The starting design is a 70-residue minibinder whose two helices, joined by a loop, lie against a surface made mostly of target loops. The target is 2-amino-4-hydroxy-6-hydroxymethyldihydropteridine pyrophosphokinase from Acidobacteriota, an enzyme of folate synthesis. All structures and outcomes here are computed predictions, not measurements of binding.

Target sequence: MRLSRVAIALGSNLGDRRAHLEYARARLPEHLSHLTASSVHETKAVGDEPQPDFLNSAVVGVTALGPRELLGFLLQVEQERGRSRPDKTTPQAMAGAAPHSYAPRTLDLDLILFGSYIVEEPGLHVPHARFRERLFVLDPLSEIASDWLDPITGMTVAELRARLHAHGKARGQIRSAF

Starting binder sequence: GKLSPAEQARYDALKAQRAAVQKEYREADDLIPPDERDNPDDPYRQRVAELHKEIYALHKQIAPLEDKMQ

Predicted starting complex, target first:
Amino acid sequence: MRLSRVAIALGSNLGDRRAHLEYARARLPEHLSHLTASSVHETKAVGDEPQPDFLNSAVVGVTALGPRELLGFLLQVEQERGRSRPDKTTPQAMAGAAPHSYAPRTLDLDLILFGSYIVEEPGLHVPHARFRERLFVLDPLSEIASDWLDPITGMTVAELRARLHAHGKARGQIRSAF
Amino acid sequence: GKLSPAEQARYDALKAQRAAVQKEYREADDLIPPDERDNPDDPYRQRVAELHKEIYALHKQIAPLEDKMQ
């Protein structure tokens, strides 16, 4: 059986955010062993539309699943907490949401790193395409996987985080966001 | 598993190639002006995209060899 170390980013900005993160962390042991979790970070939502603030954390562990299989499990866990991905806006999915009328987007689970593999297929990108630009991923991940390598850049998580902080100073003058 | 001497030599050469392309990637990425990082028409952002494709192509050659070393 082939084992791979993996890094997963967790986020929630709707409903009982901590309960959603705790649900995910209770489900992850079904397919991950040797779990280590970061602390929980609160992150301001950024963009043109107002959104509640996020709680973000990261988990690392070891899995016997392949990347496609692990992604499928993560999507299942998201769906169990009412998350619908944007490309699936069928009326029935939206109508089955919680008693309030807002969209069911309560839990995000993103596959960040999967060993040293690079996979770029429809619906499956690992390393995650945007994590190098996201402090809300890099901050919690650096607590538990600072020396892990990004196979695209050859940089560690710590180096990516430091680099993004340096870019954040420059972008503060230019109105760029995460 | 274990690589043959020919496979080991190829693996070493591919890793050296990947390291060189990764270095070019980091250098080109550093040259993207801060206000152009989301602009797909910026020349350095385009260079980064090309280098990403090269890294992916090298990965597809390296990964089977690493799998065999397991």

From the binder's first helix, Q22, Y25 and R26 meet the target loop running from P151 to M155, while D29 and D30 form salt bridges with the target's R163. From the second helix, H52, I55, Y56 and H59 cover the target's I152, E120, I118 and Y117, and D67 pairs with its R2. Each variant is compared with its parent, the best design up to that point.

## Variant 1: R26→Y + A63→P

Together, R26→Y in the first helix and A63→P in the second are predicted to be deleterious. The parent's R26 hydrogen-bonds to the backbone of target T153 and lies against M155, while A63 has no lasting contact. The variant cannot be placed reliably on the target. Tyrosine may fit poorly where flexible arginine sat, or proline may disturb the helix, but the two effects cannot be separated.

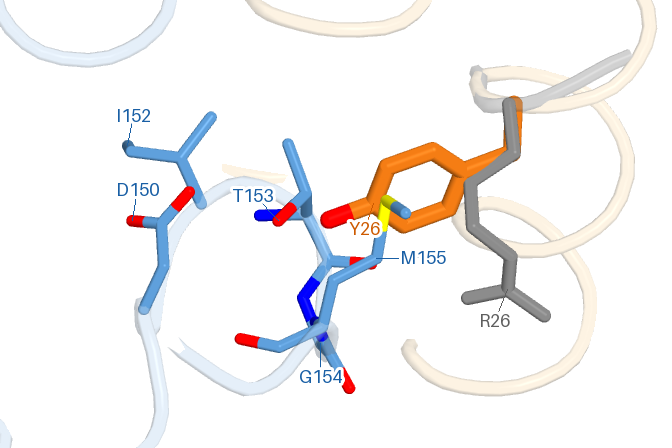
R26→Y, overlaid on the parent's pose near target T153 and M155, with the old side chain in gray, the new one in orange and target residues in blue. Each close-up shows one of several predicted models, with close polar atoms joined by dashes; a bond that most other predictions lack is treated as absent in the text.

## Variant 2: Y56→H

With Y56→H, in the second helix, the design ranks lower. The tyrosine rests against target I118 and E120, whereas the histidine variant has no well-defined position. Histidine is smaller and more polar, so it probably makes a poorer partner for the nonpolar isoleucine.

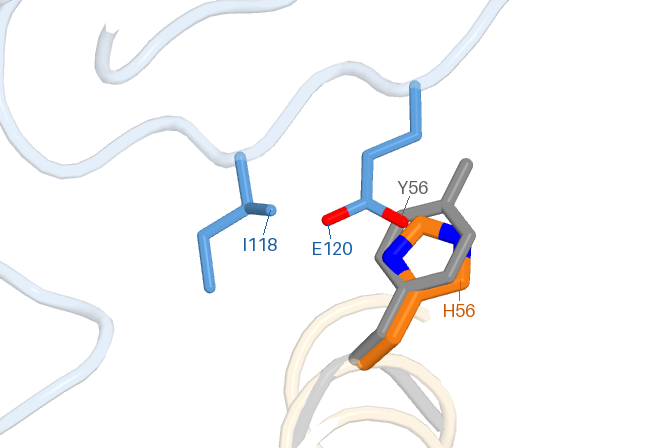
Y56→H, overlaid on the parent's pose beside target I118 and E120.

## Variant 3: A63→E + E66→V

A63→E + E66→V, both late in the second helix, give what is expected to be a weaker binder. Neither original residue touches the target consistently, and the variant's placement is uncertain, so contacts offer no explanation. Alanine and glutamate both suit helices better than branched valine does, which leaves helix stability as one possible cause.

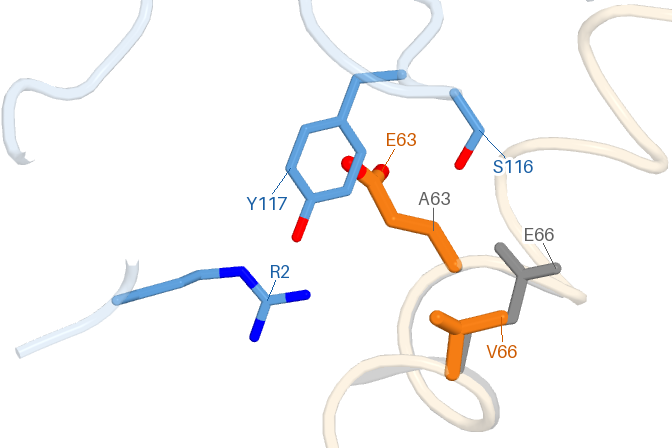
A63→E + E66→V, overlaid on the parent's pose near target R2, S116 and Y117.

## Variant 4: Y56→E

Predicted binding is reduced by Y56→E. The ring that covered target I118 and E120 is gone, and the model finds no dependable arrangement for the complex. A carboxylate here would plausibly be a double liability, offering little nonpolar surface to I118 and bringing negative charge close to E120.

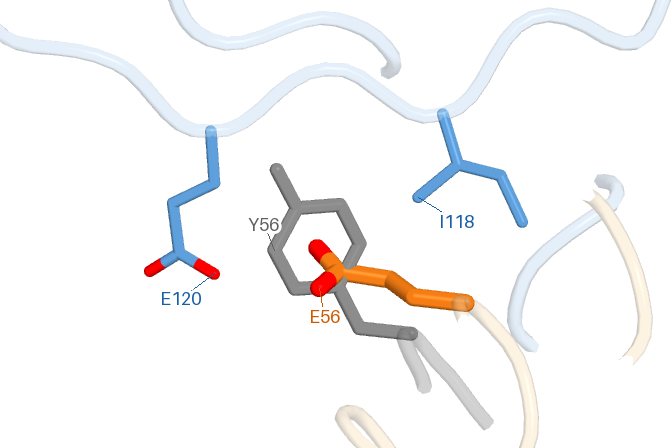
Y56→E with target I118 and E120.

## Variant 5: R26→N

R26→N is predicted to be neutral. Asparagine is much shorter than the arginine that reaches target T153 and M155, and the variant's position is too uncertain to show what contacts it makes. The similar ranking suggests that arginine is not essential in this parent, though it does not show that asparagine does the same job.

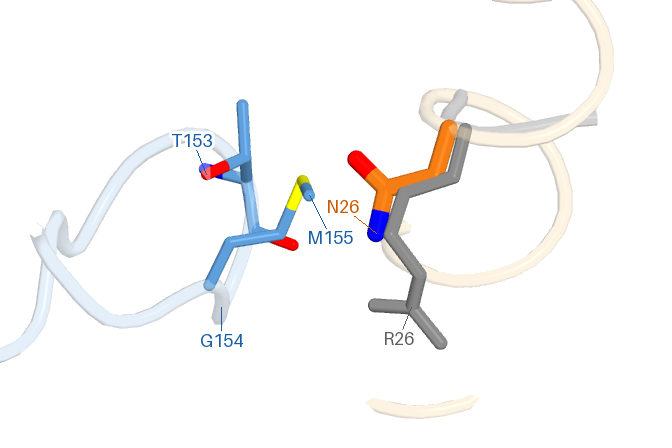
R26→N, overlaid on the parent's pose near target T153, G154 and M155.

## Variant 6: Q22→W

The Q22→W variant, altered in the first helix, is less likely to bind, by the model. Glutamine hydrogen-bonds to the backbone of target P151 and sits against T153. With tryptophan, no clear binding mode emerges. Its large, rigid ring may be unable to fit against the loop while placing a hydrogen-bond donor where the amide was.

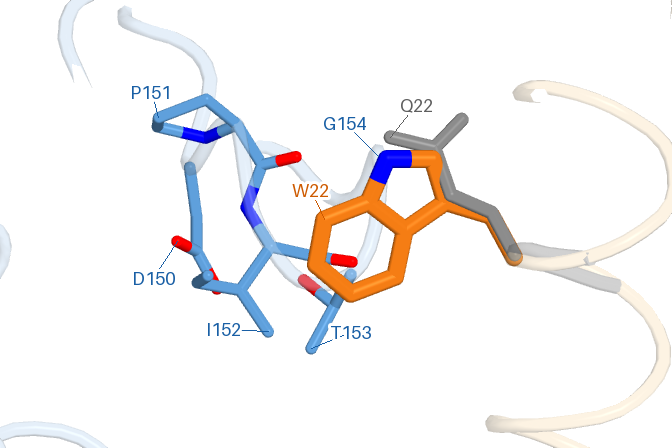
Q22→W, overlaid on the parent's pose near target P151, I152 and T153.

## Variant 7: Q22→E + D35→E

Combining Q22→E with the loop mutation D35→E yields a design that ranks lower. D35 has no persistent contact, and the variant's pose is unresolved. Glutamate keeps the shape of Q22 but cannot donate a hydrogen bond to the backbone carbonyl of target P151. That is a reasonable suspect, although neither mutation is tested alone.

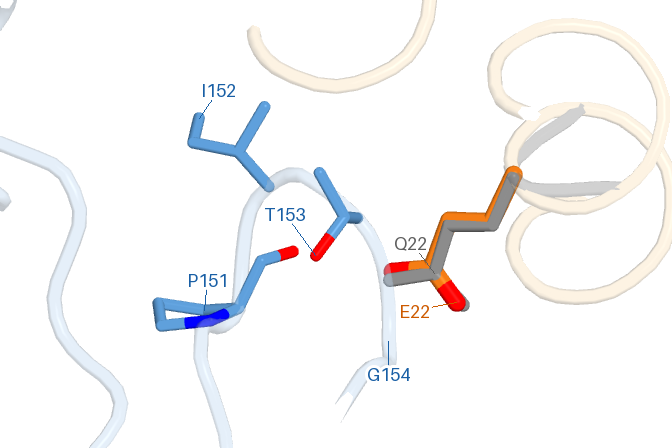
Q22→E, overlaid on the parent's pose near target P151, I152 and T153.

## Variant 8: D38→Q

D38→Q, in the connecting loop, is predicted to be deleterious. In the parent, D38 lies near the target's similarly charged E133, so a neutral amide might be expected to ease repulsion. Yet the variant has no trustworthy pose, and the contacts do not account for the result. The aspartate may help shape the binder's own loop.

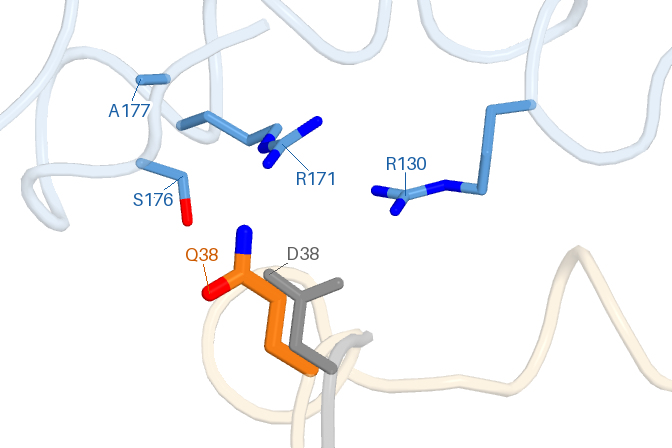
D38→Q, overlaid on the parent's pose near target R130, R171, S176 and A177.

## Variant 9: P34→D

Predicted binding is improved by P34→D, in the same loop. Proline makes no regular contact, but aspartate settles against target R171, extending the interface along the helix that also carries R163. A small polar side chain probably suits this exposed arginine, and removing proline may let the loop adjust. This variant becomes the parent.

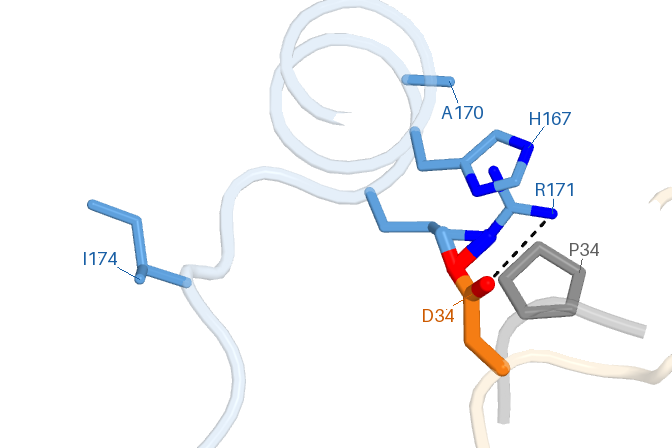
P34→D with target H167, A170, R171 and I174.

## Variant 10: H52→Y

H52→Y, in the second helix, ranks far higher. Like histidine, tyrosine hydrogen-bonds to target E120 and lies against both E120 and I152. Its larger ring may fill this space better, with a hydroxyl well suited to the carboxylate.

Contacts also shift elsewhere. Binder D30 gains a hydrogen bond to target H167, R37 forms a salt bridge with target E133, and D38 is no longer close to that glutamate. Some of the gain may therefore come from a better seating of the whole binder. Y52 joins D34 in the parent.

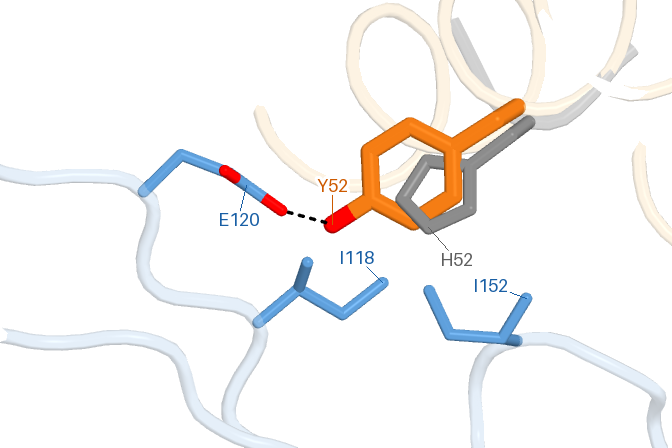
H52→Y with target I118, E120 and I152.

## Variant 11: Q22→T + H59→W

Q22→T + H59→W, one in each helix, produce what is expected to be a much weaker binder. In the parent, Q22 hydrogen-bonds to the backbone of target P151, and H59 does so to that of I118 while resting on Y117 and I118. The variant has no settled position. Threonine may be too short and tryptophan too bulky to preserve these bonds, and either could be responsible.

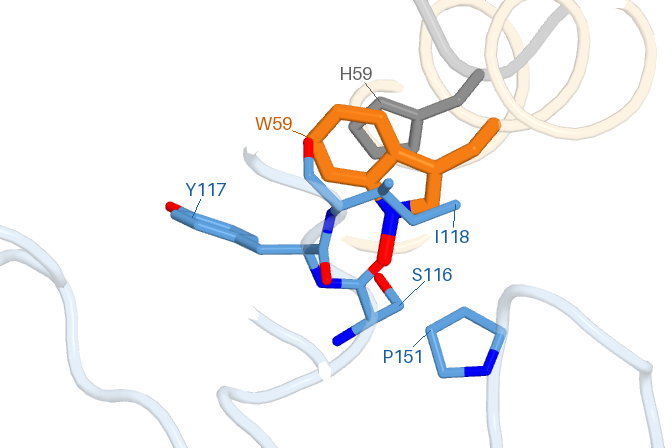
H59→W with target S116, Y117, I118 and P151.

## Variant 12: R45→Y

R45→Y, early in the second helix, leaves predicted binding essentially unchanged. Neither arginine nor tyrosine engages the target in any sustained way, which probably explains why such a large change in chemistry is tolerated. The parent keeps R45.

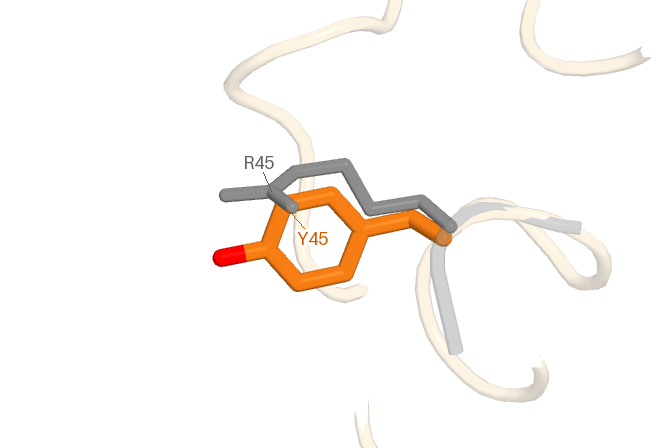
R45→Y, with no target residue near enough to be drawn.

## Variant 13: Y56→F

The model treats Y56→F as neutral. Phenylalanine lies against target I118 and E120 just as tyrosine does. Since the two differ only by a hydroxyl, that group appears dispensable here, and the nonpolar ring seems to provide what is needed. Y56 stays in the parent.

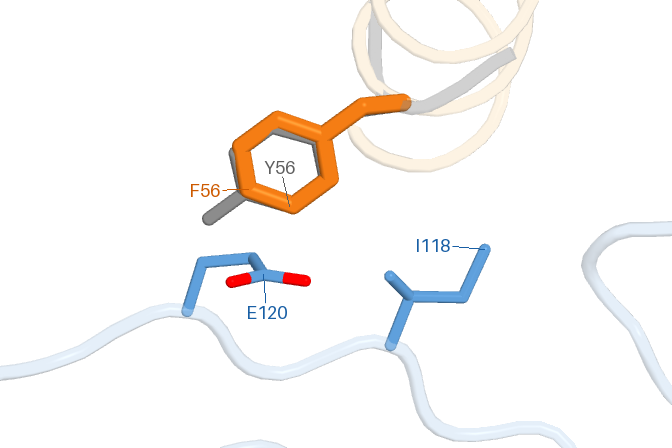
Y56→F with target I118 and E120.

## Variant 14: D34→Q + Y56→R

With D34→Q + Y56→R, predicted binding is sharply reduced. In this parent, D34 both touches target R171 and forms a salt bridge with it, while Y56 covers I118 and E120. The variant cannot be positioned with any assurance. Arginine could in principle pair with E120, but its charged tip may be a poor neighbor for I118. The simultaneous change at position 34 prevents a firm assignment.

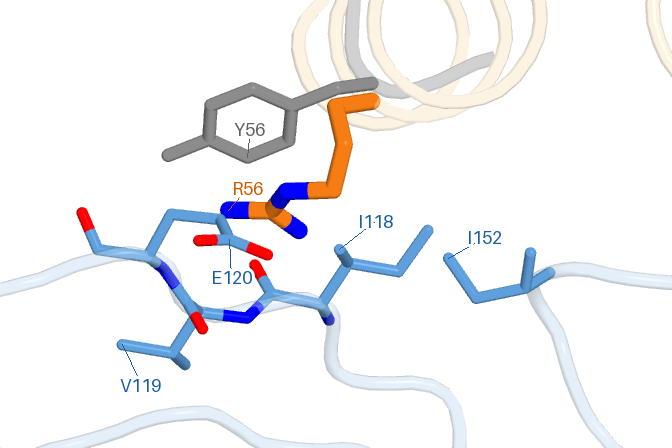
Y56→R, overlaid on the parent's pose near target I118, V119, E120 and I152.

## Variant 15: R18→M + D42→N

R18→M in the first helix and D42→N in the loop are together predicted to be strongly beneficial. Neither position has a stable target contact before or after. Elsewhere, binder D67 gains a hydrogen bond to target Y117, while a backbone hydrogen bond between R26 and target R163 disappears, as does the salt bridge from R37 to target E133.

These shifts do not readily explain so large a gain. An indirect effect on the binder's shape is possible, and neither mutation can be credited alone. Both pass into the new parent.

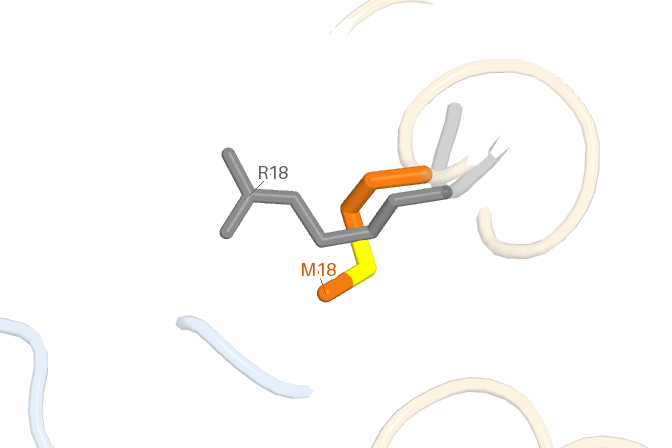
R18→M, with no target residue near enough to be drawn.

## Variant 16: D34→N

The D34→N variant ranks about level with its parent. Asparagine stays against target R171 but, being uncharged, gives up the salt bridge. In this parent, then, size and polarity seem to matter more at position 34 than charge, and the earlier gain over proline need not have been electrostatic. D34 is retained.

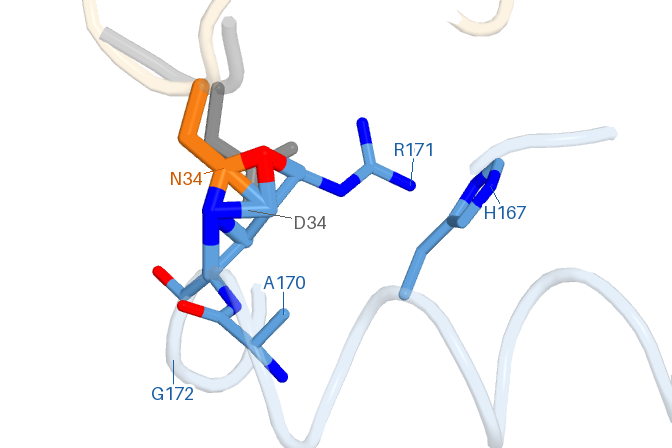
D34→N with target H167, A170, R171 and G172.

## Variant 17: Y56→L

Y56→L makes no appreciable difference to predicted binding. Leucine maintains the contacts with target I118 and E120, so even an aromatic ring appears optional. Alongside the results for phenylalanine, histidine and glutamate, this points to a need for nonpolar bulk. The parent is unchanged.

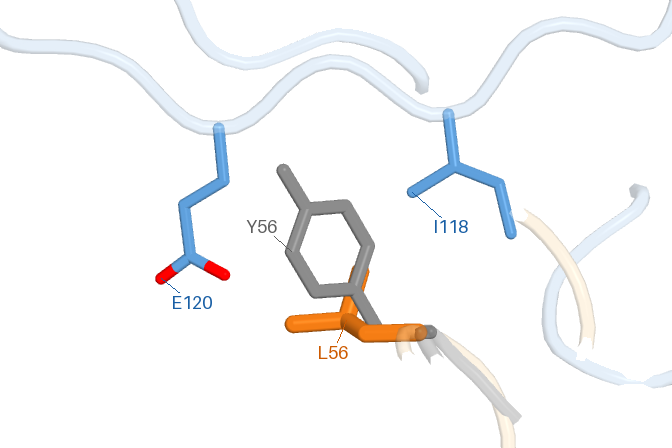
Y56→L with target I118 and E120.

## Variant 18: Y56→P

Y56→P is far less likely to bind, by the model. Proline still touches target I118 and E120, but other contacts are lost: binder Y52 no longer rests against E120, R26 no longer rests against T153, and D67 loses its hydrogen bond to Y117. Proline is small and lacks the backbone NH that a helix relies on, so it probably distorts the second helix and unsettles the wider interface.

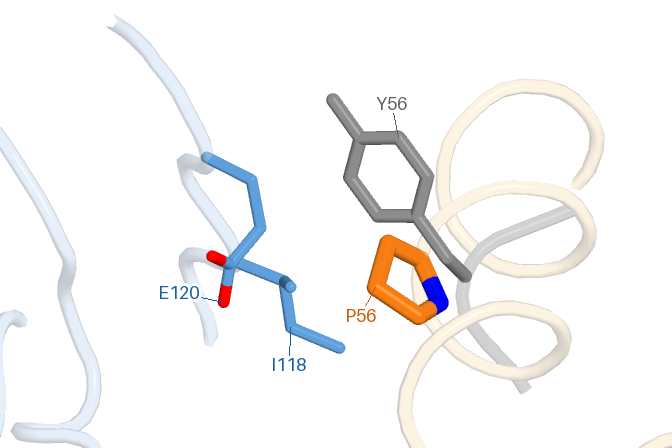
Y56→P with target I118 and E120.

## The resulting design and the target's preferences

The best design is variant 15, which carries R18→M + P34→D + D42→N + H52→Y. It ranks far higher than the starting design, and its interface is modelled with confidence.

Final binder sequence: GKLSPAEQARYDALKAQMAAVQKEYREADDLIPDDERDNPDNPYRQRVAELYKEIYALHKQIAPLEDKMQ

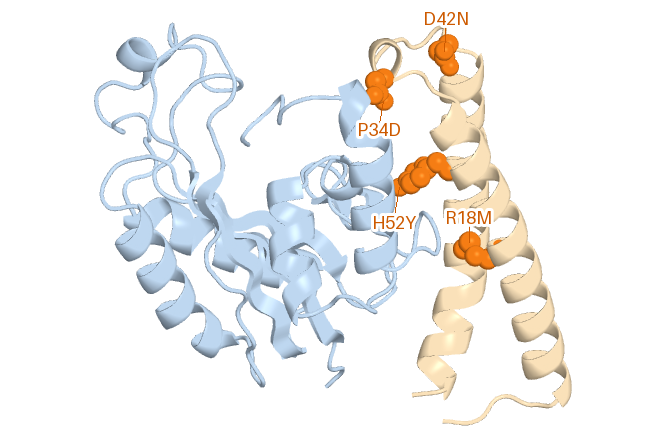
The final complex, with the target in pale blue, the binder in pale orange and the side chains that differ from the start as orange spheres.

The predictions favor a binder that covers the target's I118 and I152 while supplying hydrogen bonds to the polar groups around them. At binder position 52, tyrosine is much preferred to histidine for meeting E120 and I152. Position 56 calls for a sizeable, helix-compatible, nonpolar side chain, with tyrosine, phenylalanine and leucine about equivalent. Y25 and I55 also cover I152, though neither is varied.

Around this center, the predictions favor keeping Q22 and H59, which hydrogen-bond to the target backbone at P151 and I118, although the evidence for H59 comes only from a double mutation. R26 binds the backbone of T153 in the model but appears less critical. At the edges, the binder's acidic residues face target arginines: D29 and D30 meet R163, D67 meets R2, and D34 meets R171, where asparagine serves about as well. M18 and N42 are best kept as a pair, despite lying outside the interface.

The changes to avoid, by these predictions, are histidine, glutamate or proline at position 56, tryptophan at position 22, and glutamine in place of D38, even though that last mutation removes an apparent charge conflict.